# Reshaping a minibinder for a bacterial zinc peptidase, swap by swap

The target is a zinc peptidase from Burkholderiaceae, or possibly one domain of it.

Target sequence: MPKMRAFEALSSYWDGNLPVDSLKIARALKVRVHAKHDLGDALGSFELINGQACICINPKGFERRHRFVIAHELGHFLLRHGDRFVDTSREMTAGHYDVCERQANTFALELLMPRFAVDKSIMKRDITDFNELTNLFGVPEKAMHYRLRKLGWVK

Starting minibinder: MQILKEKLPNGASVTVVQDSDGDLYLFVSHNDKVIAAIVFDPKKAKILAIDFINEEGKEKIKKKKKDIKELKKKLRKLLVQ

In silico complex, binder last:
């Protein structure tokens, strides 16, 4: 269950602050994270190499994209999807047909933007501006918009 | 940061994470599976949010309501006899 696995990771390795630092969580899980310039169209990849979990990210892009890509690849690891995944923007699109990619996306959404943190931000902290929420959670605009829709805060 | 991890009776456990503002995030588990997160403001003694893992729990409630309707139909048939 992607949500359960995300909450297990948060309970163990999250410092309680936003944005959720997926890189720090990956390192706490002993997952190596590398930037690779030769990934072409891929945003990132996950691979088990001699029993060592490795995430590679395309350094082209912004910190908030990297944060989401790392969370997505962690999803493949923690959900035990297999030994190798190469992920473009297509794999990270909501509603992707592949079950493993949908689950990795759900894991990333739950890890980076858990309902309890979104609800607290809006209801306790009165943060209702989309750009302010997106900056607070440190995720791509499309991911934040999708999450807010799914949680019922926007159409 | 994690500030408490406590095992309770009947397979329950709680892990508490505290943020830099002092708010508490209580991850409640049963048999080592997280089932809910609770956000608590210790200064105001208020629960700020509750987030249940088990969306299937909502599905199970809907299924139980369907089962009750089915049982009522069966009982009605028996009573008409």
């Amino acid at each position: 269950m992607p949500k359960m696995r995300a909450f297990e990771a948060l309970s163990s390795y999250w410092d309680g602050n936003l944005p959720v630092d997926s890189l720090k969580i990956a390192r706490a899980l002993k997952v190596r994270v590398h930037a690779k310039h030769d990934l072409g169209d891929a945003l990132g990849s996950f691979e088990l190499i001699n029993g060592q979990a490795c995430i590679c990210i395309n350094p082209k892009g912004f910190e908030r994209r990297h944060r989401f890509v790392i969370a997505h690849e962690l999803g493949h690891f923690l959900l035990r999807h297999g030994d190798r995944f190469v992920d473009t923007s297509r794999e990270m699109t909501a509603g992707h047909y592949d079950v493993c990619e949908r689950q990795a996306n759900t894991f990333a959404l739950e890890l980076l933007m858990p309902r309890f943190a979104v609800d607290k931000s809006i209801m306790k902290r009165d943060i209702t501006d989309f750009n302010e929420l997106t900056n607070l959670f440190g995720v791509p605009e499309k991911a934040m918009h999708y999450r807010l829709r799914k949680l019922g805060w926007v159409k | 940061m994690q500030i408490l991890k406590e095992k309770l009776p009947n397979g329950a456990s709680v892990t508490v994470v505290q943020d830099s503002d002092g708010d508490l995030y209580l991850f409640v588990s049963h048999n080592d599976k997280v089932i809910a997160a609770i956000v608590f403001d210790p200064k105001k003694a208020k629960i700020l949010a509750i987030d249940f893992i088990n969306e299937e729990g909502k599905e199970k409630i809907k299924k139980k309501k369907k089962d009750i309707k089915e049982l009522k139909k069966k009982l009605r048939k028996l009573l008409v006899q």

Every structure and outcome described here is a computed prediction rather than a measurement.

## 1. I53V

I53V trims a binder loop residue that rests against the target's Lys3, Met4 and Phe7. All told, the variant is predicted to bind about as well as the starting design, which remains the current lead.

Valine keeps Met4 and Phe7 but lets go of Lys3. Covering the hydrophobic pair seems to be enough here.

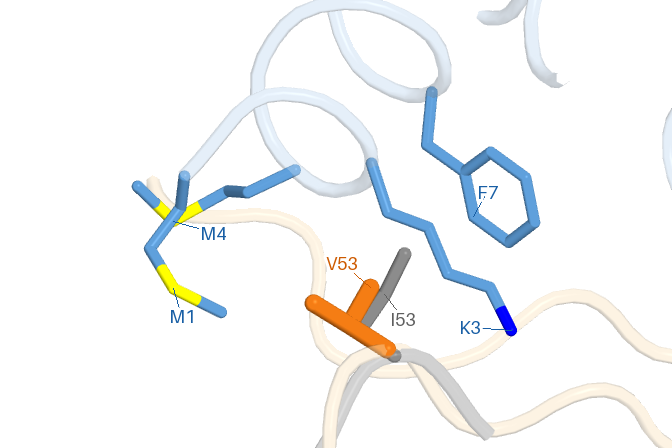
The I53V swap, with the old side chain in gray, the new one in orange and the target's Met1, Lys3, Met4 and Phe7 in blue. Throughout, dashed lines are the polar contacts of just the one model drawn; the text follows the consensus of the predictions, so the two can differ.

## 2. V34Y

Val34, on the binder's fourth strand, packs against the target's Phe7 and Glu8. After V34Y, the predicted affinity is about the same, and the swap is set aside.

Tyrosine keeps those contacts and reaches the target's Ser11 with a hydrogen bond. Elsewhere, binder Asp41 loses its salt bridge to target Lys124, so gain and loss may cancel.

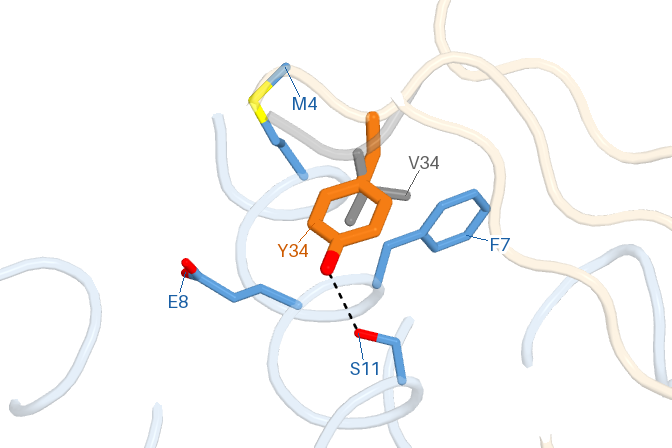
V34Y with the target's Met4, Phe7, Glu8 and Ser11.

## 3. K33E and A49V

The binder's Lys33, on strand four, touches the target's Met4, while Ala49, on strand five, sits against the target's Phe116. Pairing K33E with A49V is likely an improvement in the model, and this variant becomes the current lead.

Glu33 still touches Met4. Val49 spreads from Phe116 to the target's Asp119 and Lys120, and binder Val39 now meets Lys120 too, though binder Lys58 ends up near the like-charged target Arg115. Fuller packing along this helix could explain the gain, as could the charge reversal at 33; the two are not tested separately.

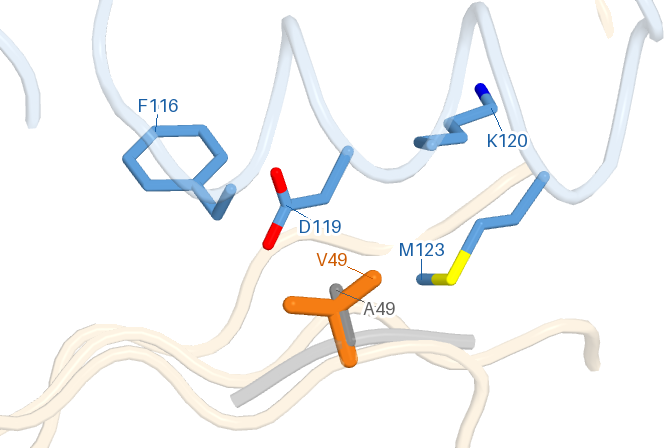
A49V with the target's Phe116, Asp119, Lys120 and Met123.

## 4. D21E

Asp21 lies in a binder loop and makes no lasting contact with the target. It would seem that D21E leaves predicted affinity where it was, so the current lead stands.

The longer acid only grazes the target's Lys120 and Arg125. The charges are complementary, but such a glancing approach probably counts for little.

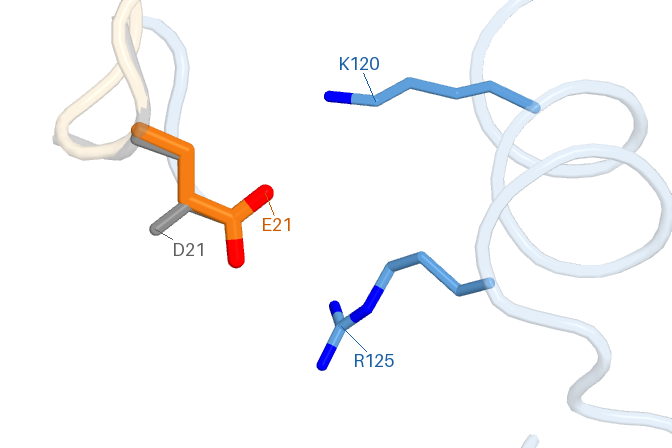
D21E with the target's Lys120 and Arg125.

## 5. S20T and D51S

The binder's loop residue Ser20 hydrogen bonds to the target's Asn17. Asp51, on strand five, forms a salt bridge with the target's Lys3, packs against Phe7, Arg115 and Phe116, and hydrogen bonds to the Phe116 backbone. All told, the variant with S20T and D51S is predicted to bind far more weakly, and is dropped.

Thr20 merely brushes Asn17, and Ser51 keeps only the packing on Phe116. A short, neutral serine is a poor substitute for a carboxylate, but polar anchors vanish at both sites and either loss could matter.

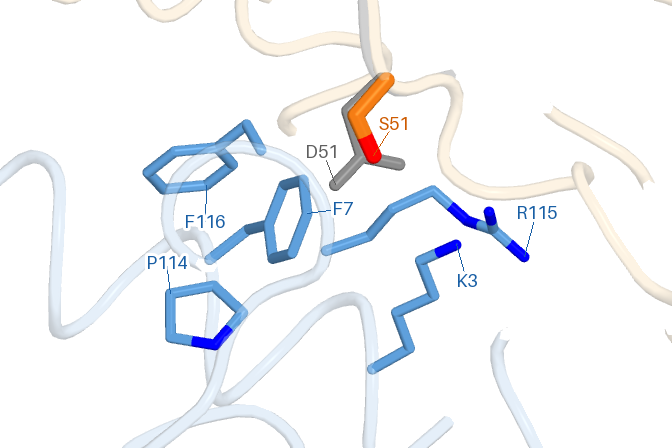
D51S with the target's Lys3, Phe7, Pro114, Arg115 and Phe116.

## 6. F27W and K58I

Phe27, on the binder's third strand, nestles among the target's Phe7, Leu10, Ser11, Trp14 and Phe116. Lys58, in the binder's first helix, lies near the target's Arg115. After F27W and K58I, the predicted affinity is much lower, and neither swap is kept.

Ile58 has no lasting target contact, so the charge repulsion is gone. Trp27 touches the same residues as before, yet binder Gln2 and Thr15 lose the target's Ser11, and binder Val17 loses Trp14. The larger ring may prop the sheet away from the target, although K58I could also contribute.

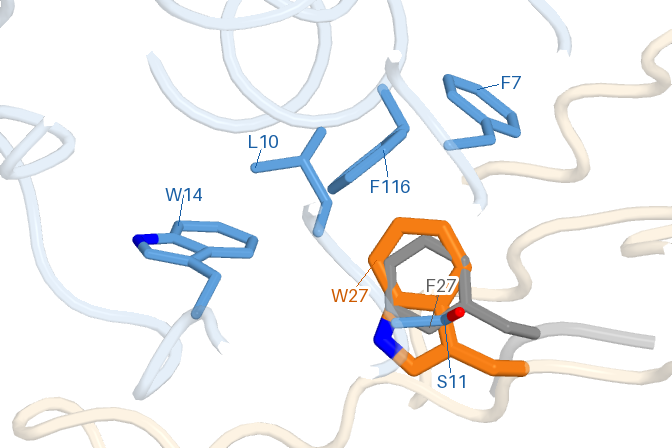
F27W with the target's Phe7, Leu10, Ser11, Trp14 and Phe116.

## 7. D19L and D51W

Asp19, on the binder's second strand, touches the target's Gly16 and forms a salt bridge with Lys120. Binder Asp51 ties together the target's Lys3 and the Phe116 backbone. Combining D19L and D51W is likely a major setback for predicted binding, and the current lead stays.

The binder can no longer be placed reliably, so there are no new contacts to read. Exchanging both acids for bulky hydrophobic residues plausibly leaves their polar partners unsatisfied.

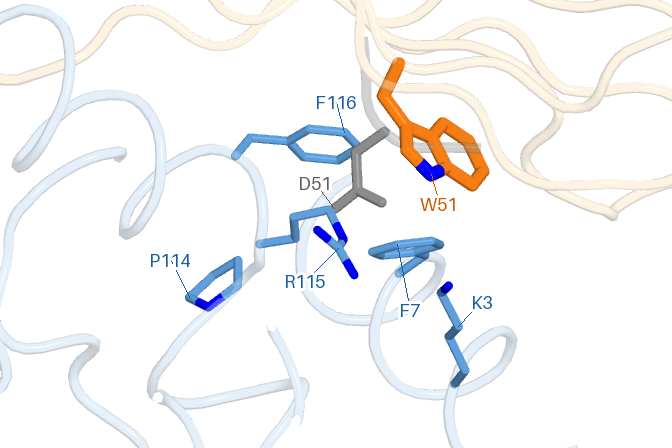
D51W with the target's Lys3, Phe7, Pro114, Arg115 and Phe116.

## 8. Y25Q and V39A

Tyr25, on the binder's third strand, packs against the target's Trp14, Phe116 and Lys120 and hydrogen bonds to that lysine. Val39, on strand four, also covers Phe116 and Lys120. It would seem that Y25Q with V39A leaves predicted affinity lower, so both are discarded.

Gln25 still reaches Trp14 and Phe116 but loses Lys120, while Ala39 hardly meets Phe116. Binder Phe27 also slips off Trp14, and binder Ser20 trades the target's Asn17 for Gly16. Together, the swaps probably leave too little hydrophobic cover over this aromatic patch.

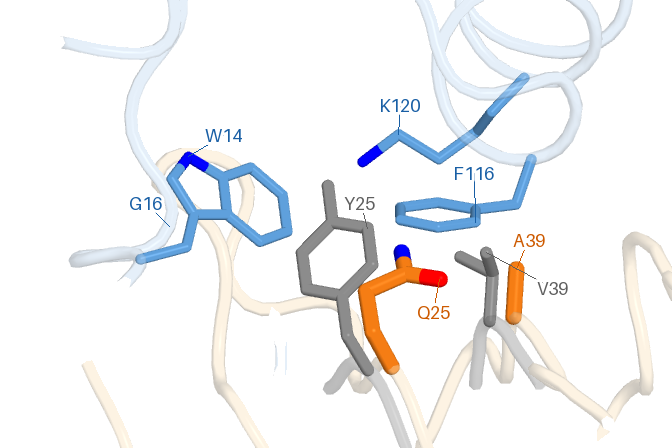
Y25Q and V39A with the target's Trp14, Gly16, Phe116 and Lys120.

## 9. A37M and D51E

Ala37, on the binder's fourth strand, touches the target's Phe7 and Phe116, as does binder Asp51, the salt bridge partner of target Lys3. All told, the variant with A37M and D51E is expected to bind more weakly, and it goes no further.

Met37 finds no new partners. Glu51 keeps the salt bridge and backbone hydrogen bond, but stops packing on Phe116 and approaches the target's negatively charged Glu110. Binder Phe52 also loses its backbone hydrogen bond to Lys3. One or both side chains may simply be too long for this spot.

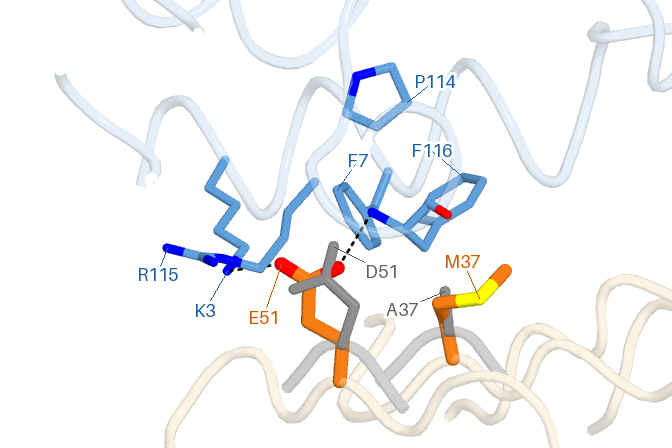
D51E and A37M with the target's Lys3, Phe7, Pro114, Arg115 and Phe116.

## 10. L24A

Leu24 sits on the binder's third strand with no steady hold on the target. After L24A, the predicted affinity is higher, making this variant the current lead.

Alanine makes no target contact either. Binder Lys58 is no longer close to the target's Arg115, which hints at a shift within the binder, but the contacts do not really explain the gain.

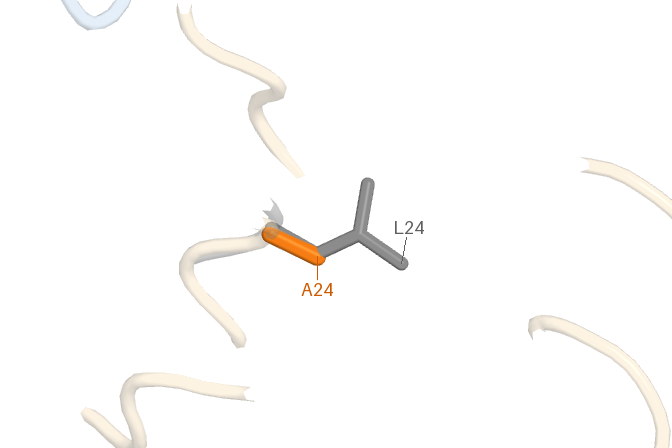
L24A, with no target residue close enough to be drawn.

## 11. M1G and V34Y

The binder's Met1 makes a backbone-to-backbone hydrogen bond with the target's Asp15, and its Val34 lies against the target's Phe7 and Glu8. Adding M1G and V34Y is likely a wash for predicted binding, and the current lead is unchanged.

Glycine preserves the backbone bond, which needs no side chain. Tyr34 again hydrogen bonds to the target's Ser11, and again a salt bridge to target Lys124 disappears, this time from binder Asp23. As before, the trade appears even.

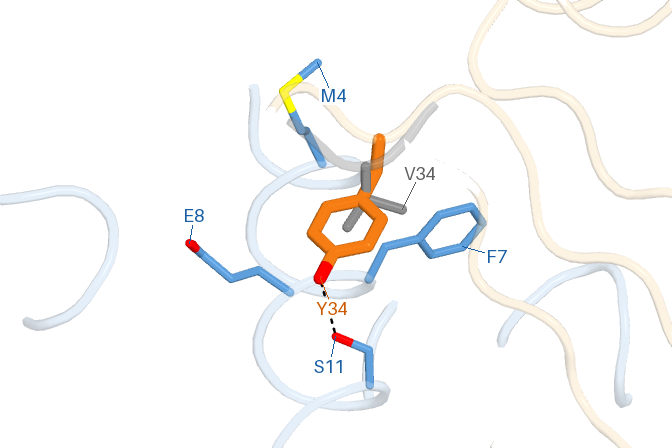
V34Y with the target's Met4, Phe7, Glu8 and Ser11.

## 12. A36W

Ala36, on the binder's fourth strand, only skims the target's Phe7. It would seem that A36W leaves predicted affinity far lower, and alanine stays.

Trp36 has no lasting target contact, and a new salt bridge from binder Asp51 to target Arg115 does not rescue the variant. Side chains alternate faces along a strand, and Ala37 faces the target, so the tryptophan may be crowding the binder's own interior.

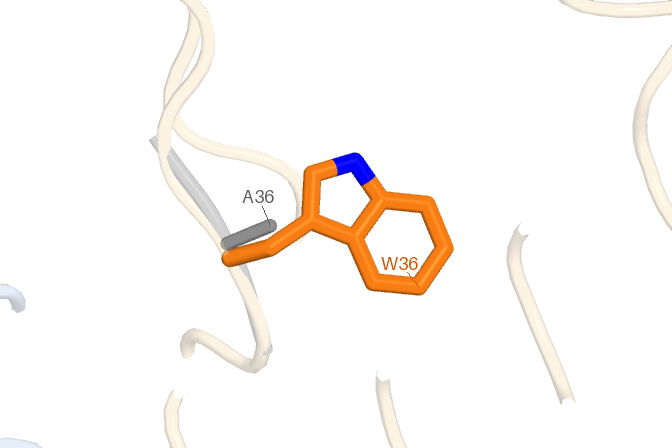
A36W, with no target residue near enough to show.

## 13. F27V and I53Y

Binder Phe27 fills the patch formed by the target's Phe7, Leu10, Ser11, Trp14 and Phe116. Binder Ile53 covers the target's Met1, Lys3, Met4 and Phe7. All told, the variant with F27V and I53Y is predicted to bind much more weakly, and is abandoned.

No trustworthy binding arrangement emerges. Valine could leave a hole at the heart of the interface, and tyrosine could crowd the start of the target chain, but their effects cannot be separated.

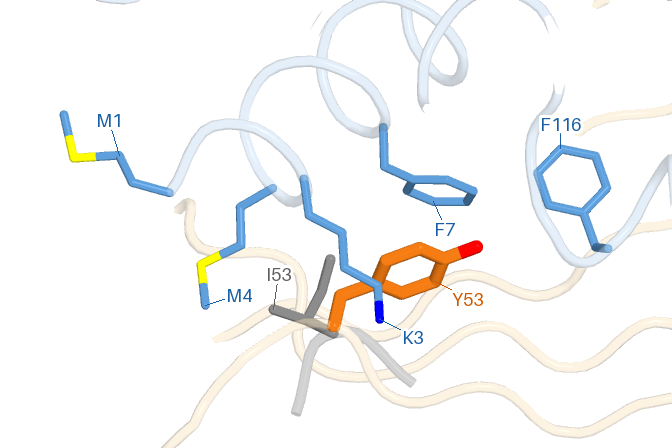
I53Y with the target's Met1, Lys3, Met4, Phe7 and Phe116.

## 14. D19L

Here D19L comes alone, replacing the binder acid that touches the target's Gly16 and pairs with Lys120. After the swap, the predicted affinity is lower, so Asp19 is retained.

Leucine packs against both residues but cannot form a salt bridge. Binder Asp21 picks up Lys120, yet binder Thr15 and Val17 lose the target's Ser11 and Trp14. The acid at 19 seems to help seat this edge of the sheet. The drop is milder than in variant 7, suggesting that D51W added damage there, though the current lead has since changed.

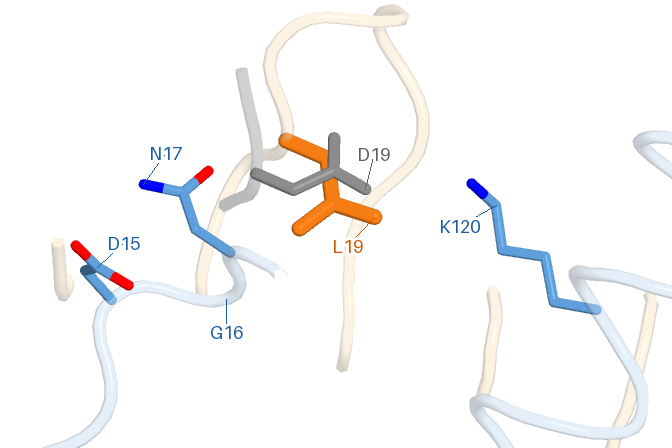
D19L with the target's Asp15, Gly16, Asn17 and Lys120.

## 15. A36L

A36L puts a mid-sized hydrophobic residue where the binder's alanine just brushes the target's Phe7. It is likely a large setback for predicted binding, and is not carried forward.

Leu36 finds no steady target partner, and binder Val49 loses the target's Lys120. That small change hardly accounts for the drop. With leucine and tryptophan faring alike, limited room inside the binder is the more plausible reason.

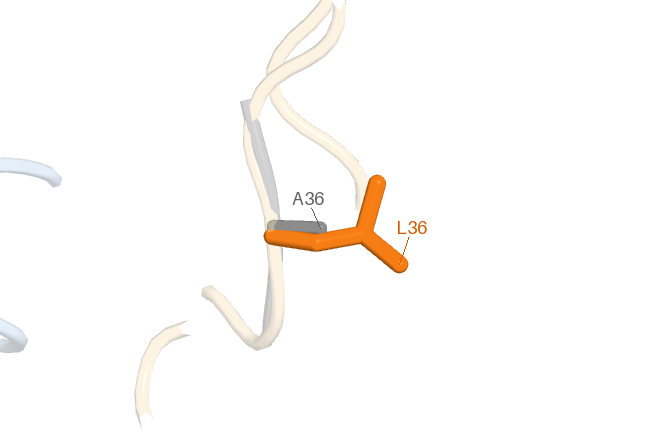
A36L, with no target residue within drawing range.

## 16. Y25P and A36I

Binder Tyr25 lies on the target's Trp14 and Phe116 and hydrogen bonds to Lys120, while binder Ala36 has only its faint contact with the target's Phe7. It would seem that Y25P with A36I leaves predicted affinity much lower, and the current lead holds.

The modelled complex is too uncertain to interpret. Proline removes an aromatic ring and a backbone hydrogen bond donor from a strand, and isoleucine adds bulk where larger residues have already fared badly. Either might distort the sheet.

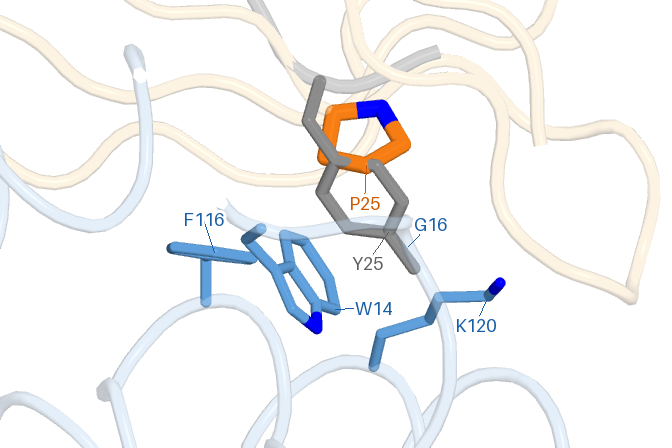
Y25P with the target's Trp14, Gly16, Phe116 and Lys120.

## 17. I53V and K63E

The binder's Ile53 touches the target's Met1, Lys3, Met4 and Phe7, whereas Lys63, in the binder's first helix, has no regular target contact. All told, the variant with I53V and K63E is predicted to bind more strongly, and it takes over as the current lead.

Val53 keeps only Met4 and Phe7, and Glu63 stays off the interface, so the contacts offer no explanation. I53V was neutral on the starting design, which points tentatively to K63E, perhaps through a better charge balance in a lysine-rich helix. That swap is never tested alone, however.

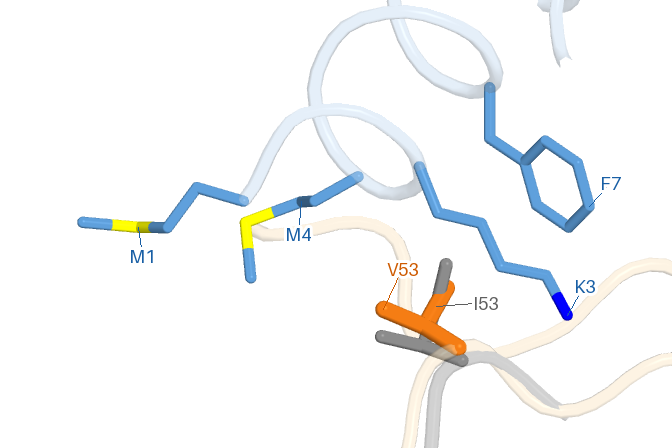
I53V with the target's Met1, Lys3, Met4 and Phe7.

## 18. L48M

Leu48, on the binder's fifth strand, leans on the target's Lys124. After L48M, the predicted affinity is essentially the same, and leucine stays.

Methionine reaches the target's Lys120 as well. Lysine side chains are flexible and usually exposed, so a little more packing along them probably adds little.

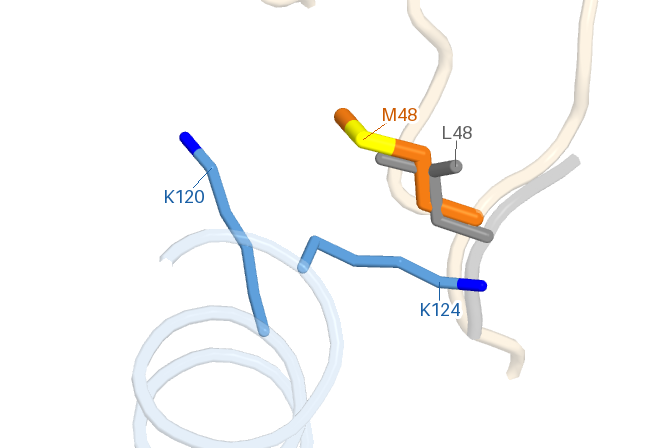
L48M with the target's Lys120 and Lys124.

## 19. M1A and Y25F

Binder Met1 bonds through its backbone to the target's Asp15. Binder Tyr25 covers the target's Trp14 and Phe116 and hydrogen bonds to Lys120. Making M1A and Y25F together is likely a wash in the model, and neither is adopted.

Ala1 keeps the backbone bond. Phe25 gives up the hydrogen bond but packs against Trp14, Phe116 and Lys120, while binder Asp21 gains a salt bridge to that lysine. The ring appears to matter more than its hydroxyl.

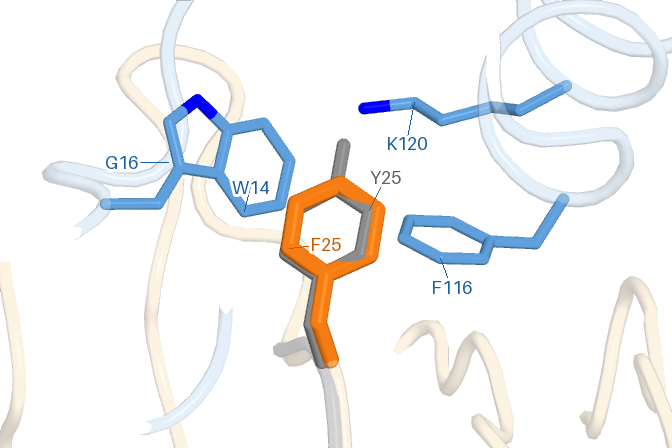
Y25F with the target's Trp14, Gly16, Phe116 and Lys120.

## The best design and what this target wants

The best design is variant 17, carrying L24A, K33E, A49V, I53V and K63E. It is predicted to bind far more strongly than the starting design, with a confidently modelled interface.

Final sequence: MQILKEKLPNGASVTVVQDSDGDAYLFVSHNDEVIAAIVFDPKKAKILVIDFVNEEGKEKIKEKKKDIKELKKKLRKLLVQ

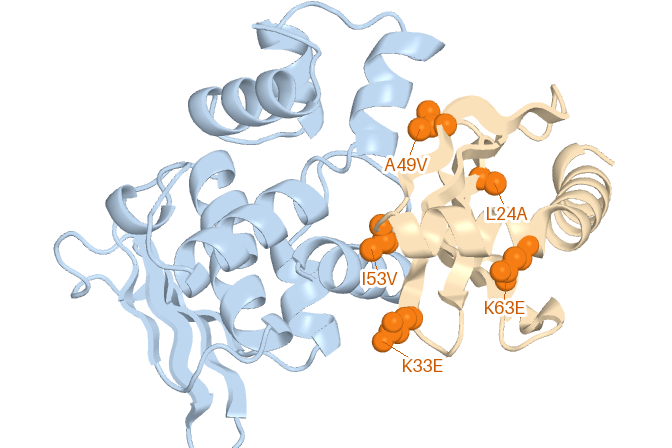
The whole final complex, with the target in pale blue, the binder in pale orange and the side chains that differ from the start as orange spheres.

The predictions favor a binder sheet laid snugly over the target's Phe7, Leu10, Trp14 and Phe116. On the binder, that means phenylalanine at 27, an aromatic ring at 25, alanine at 37 and valines at 39 and 49, though the evidence for these comes from paired swaps. Valine suffices at 34 and 53, and the side chain at 1 seems unimportant.

Around that patch, the predictions favor acids facing the target's lysines. Binder Asp19 pairs with Lys120, and Asp51 links Lys3 to the backbone of Arg115 and Phe116; every variant that replaces either acid is predicted to bind more weakly. Binder Asp23 and Asp41 add salt bridges to Lys124, and Ser20 holds the target's Asn17. Alanine is preferred at binder positions 24 and 36, and the best design carries glutamates at 33 and 63, whose individual contributions are unresolved.

The changes to avoid are extra bulk at 36, the loss of either key aspartate and, more tentatively, resizing the ring at 27 or removing the one at 25. Reaching for extra contacts at the rim, at binder positions 21, 34 or 48, brings no predicted gain.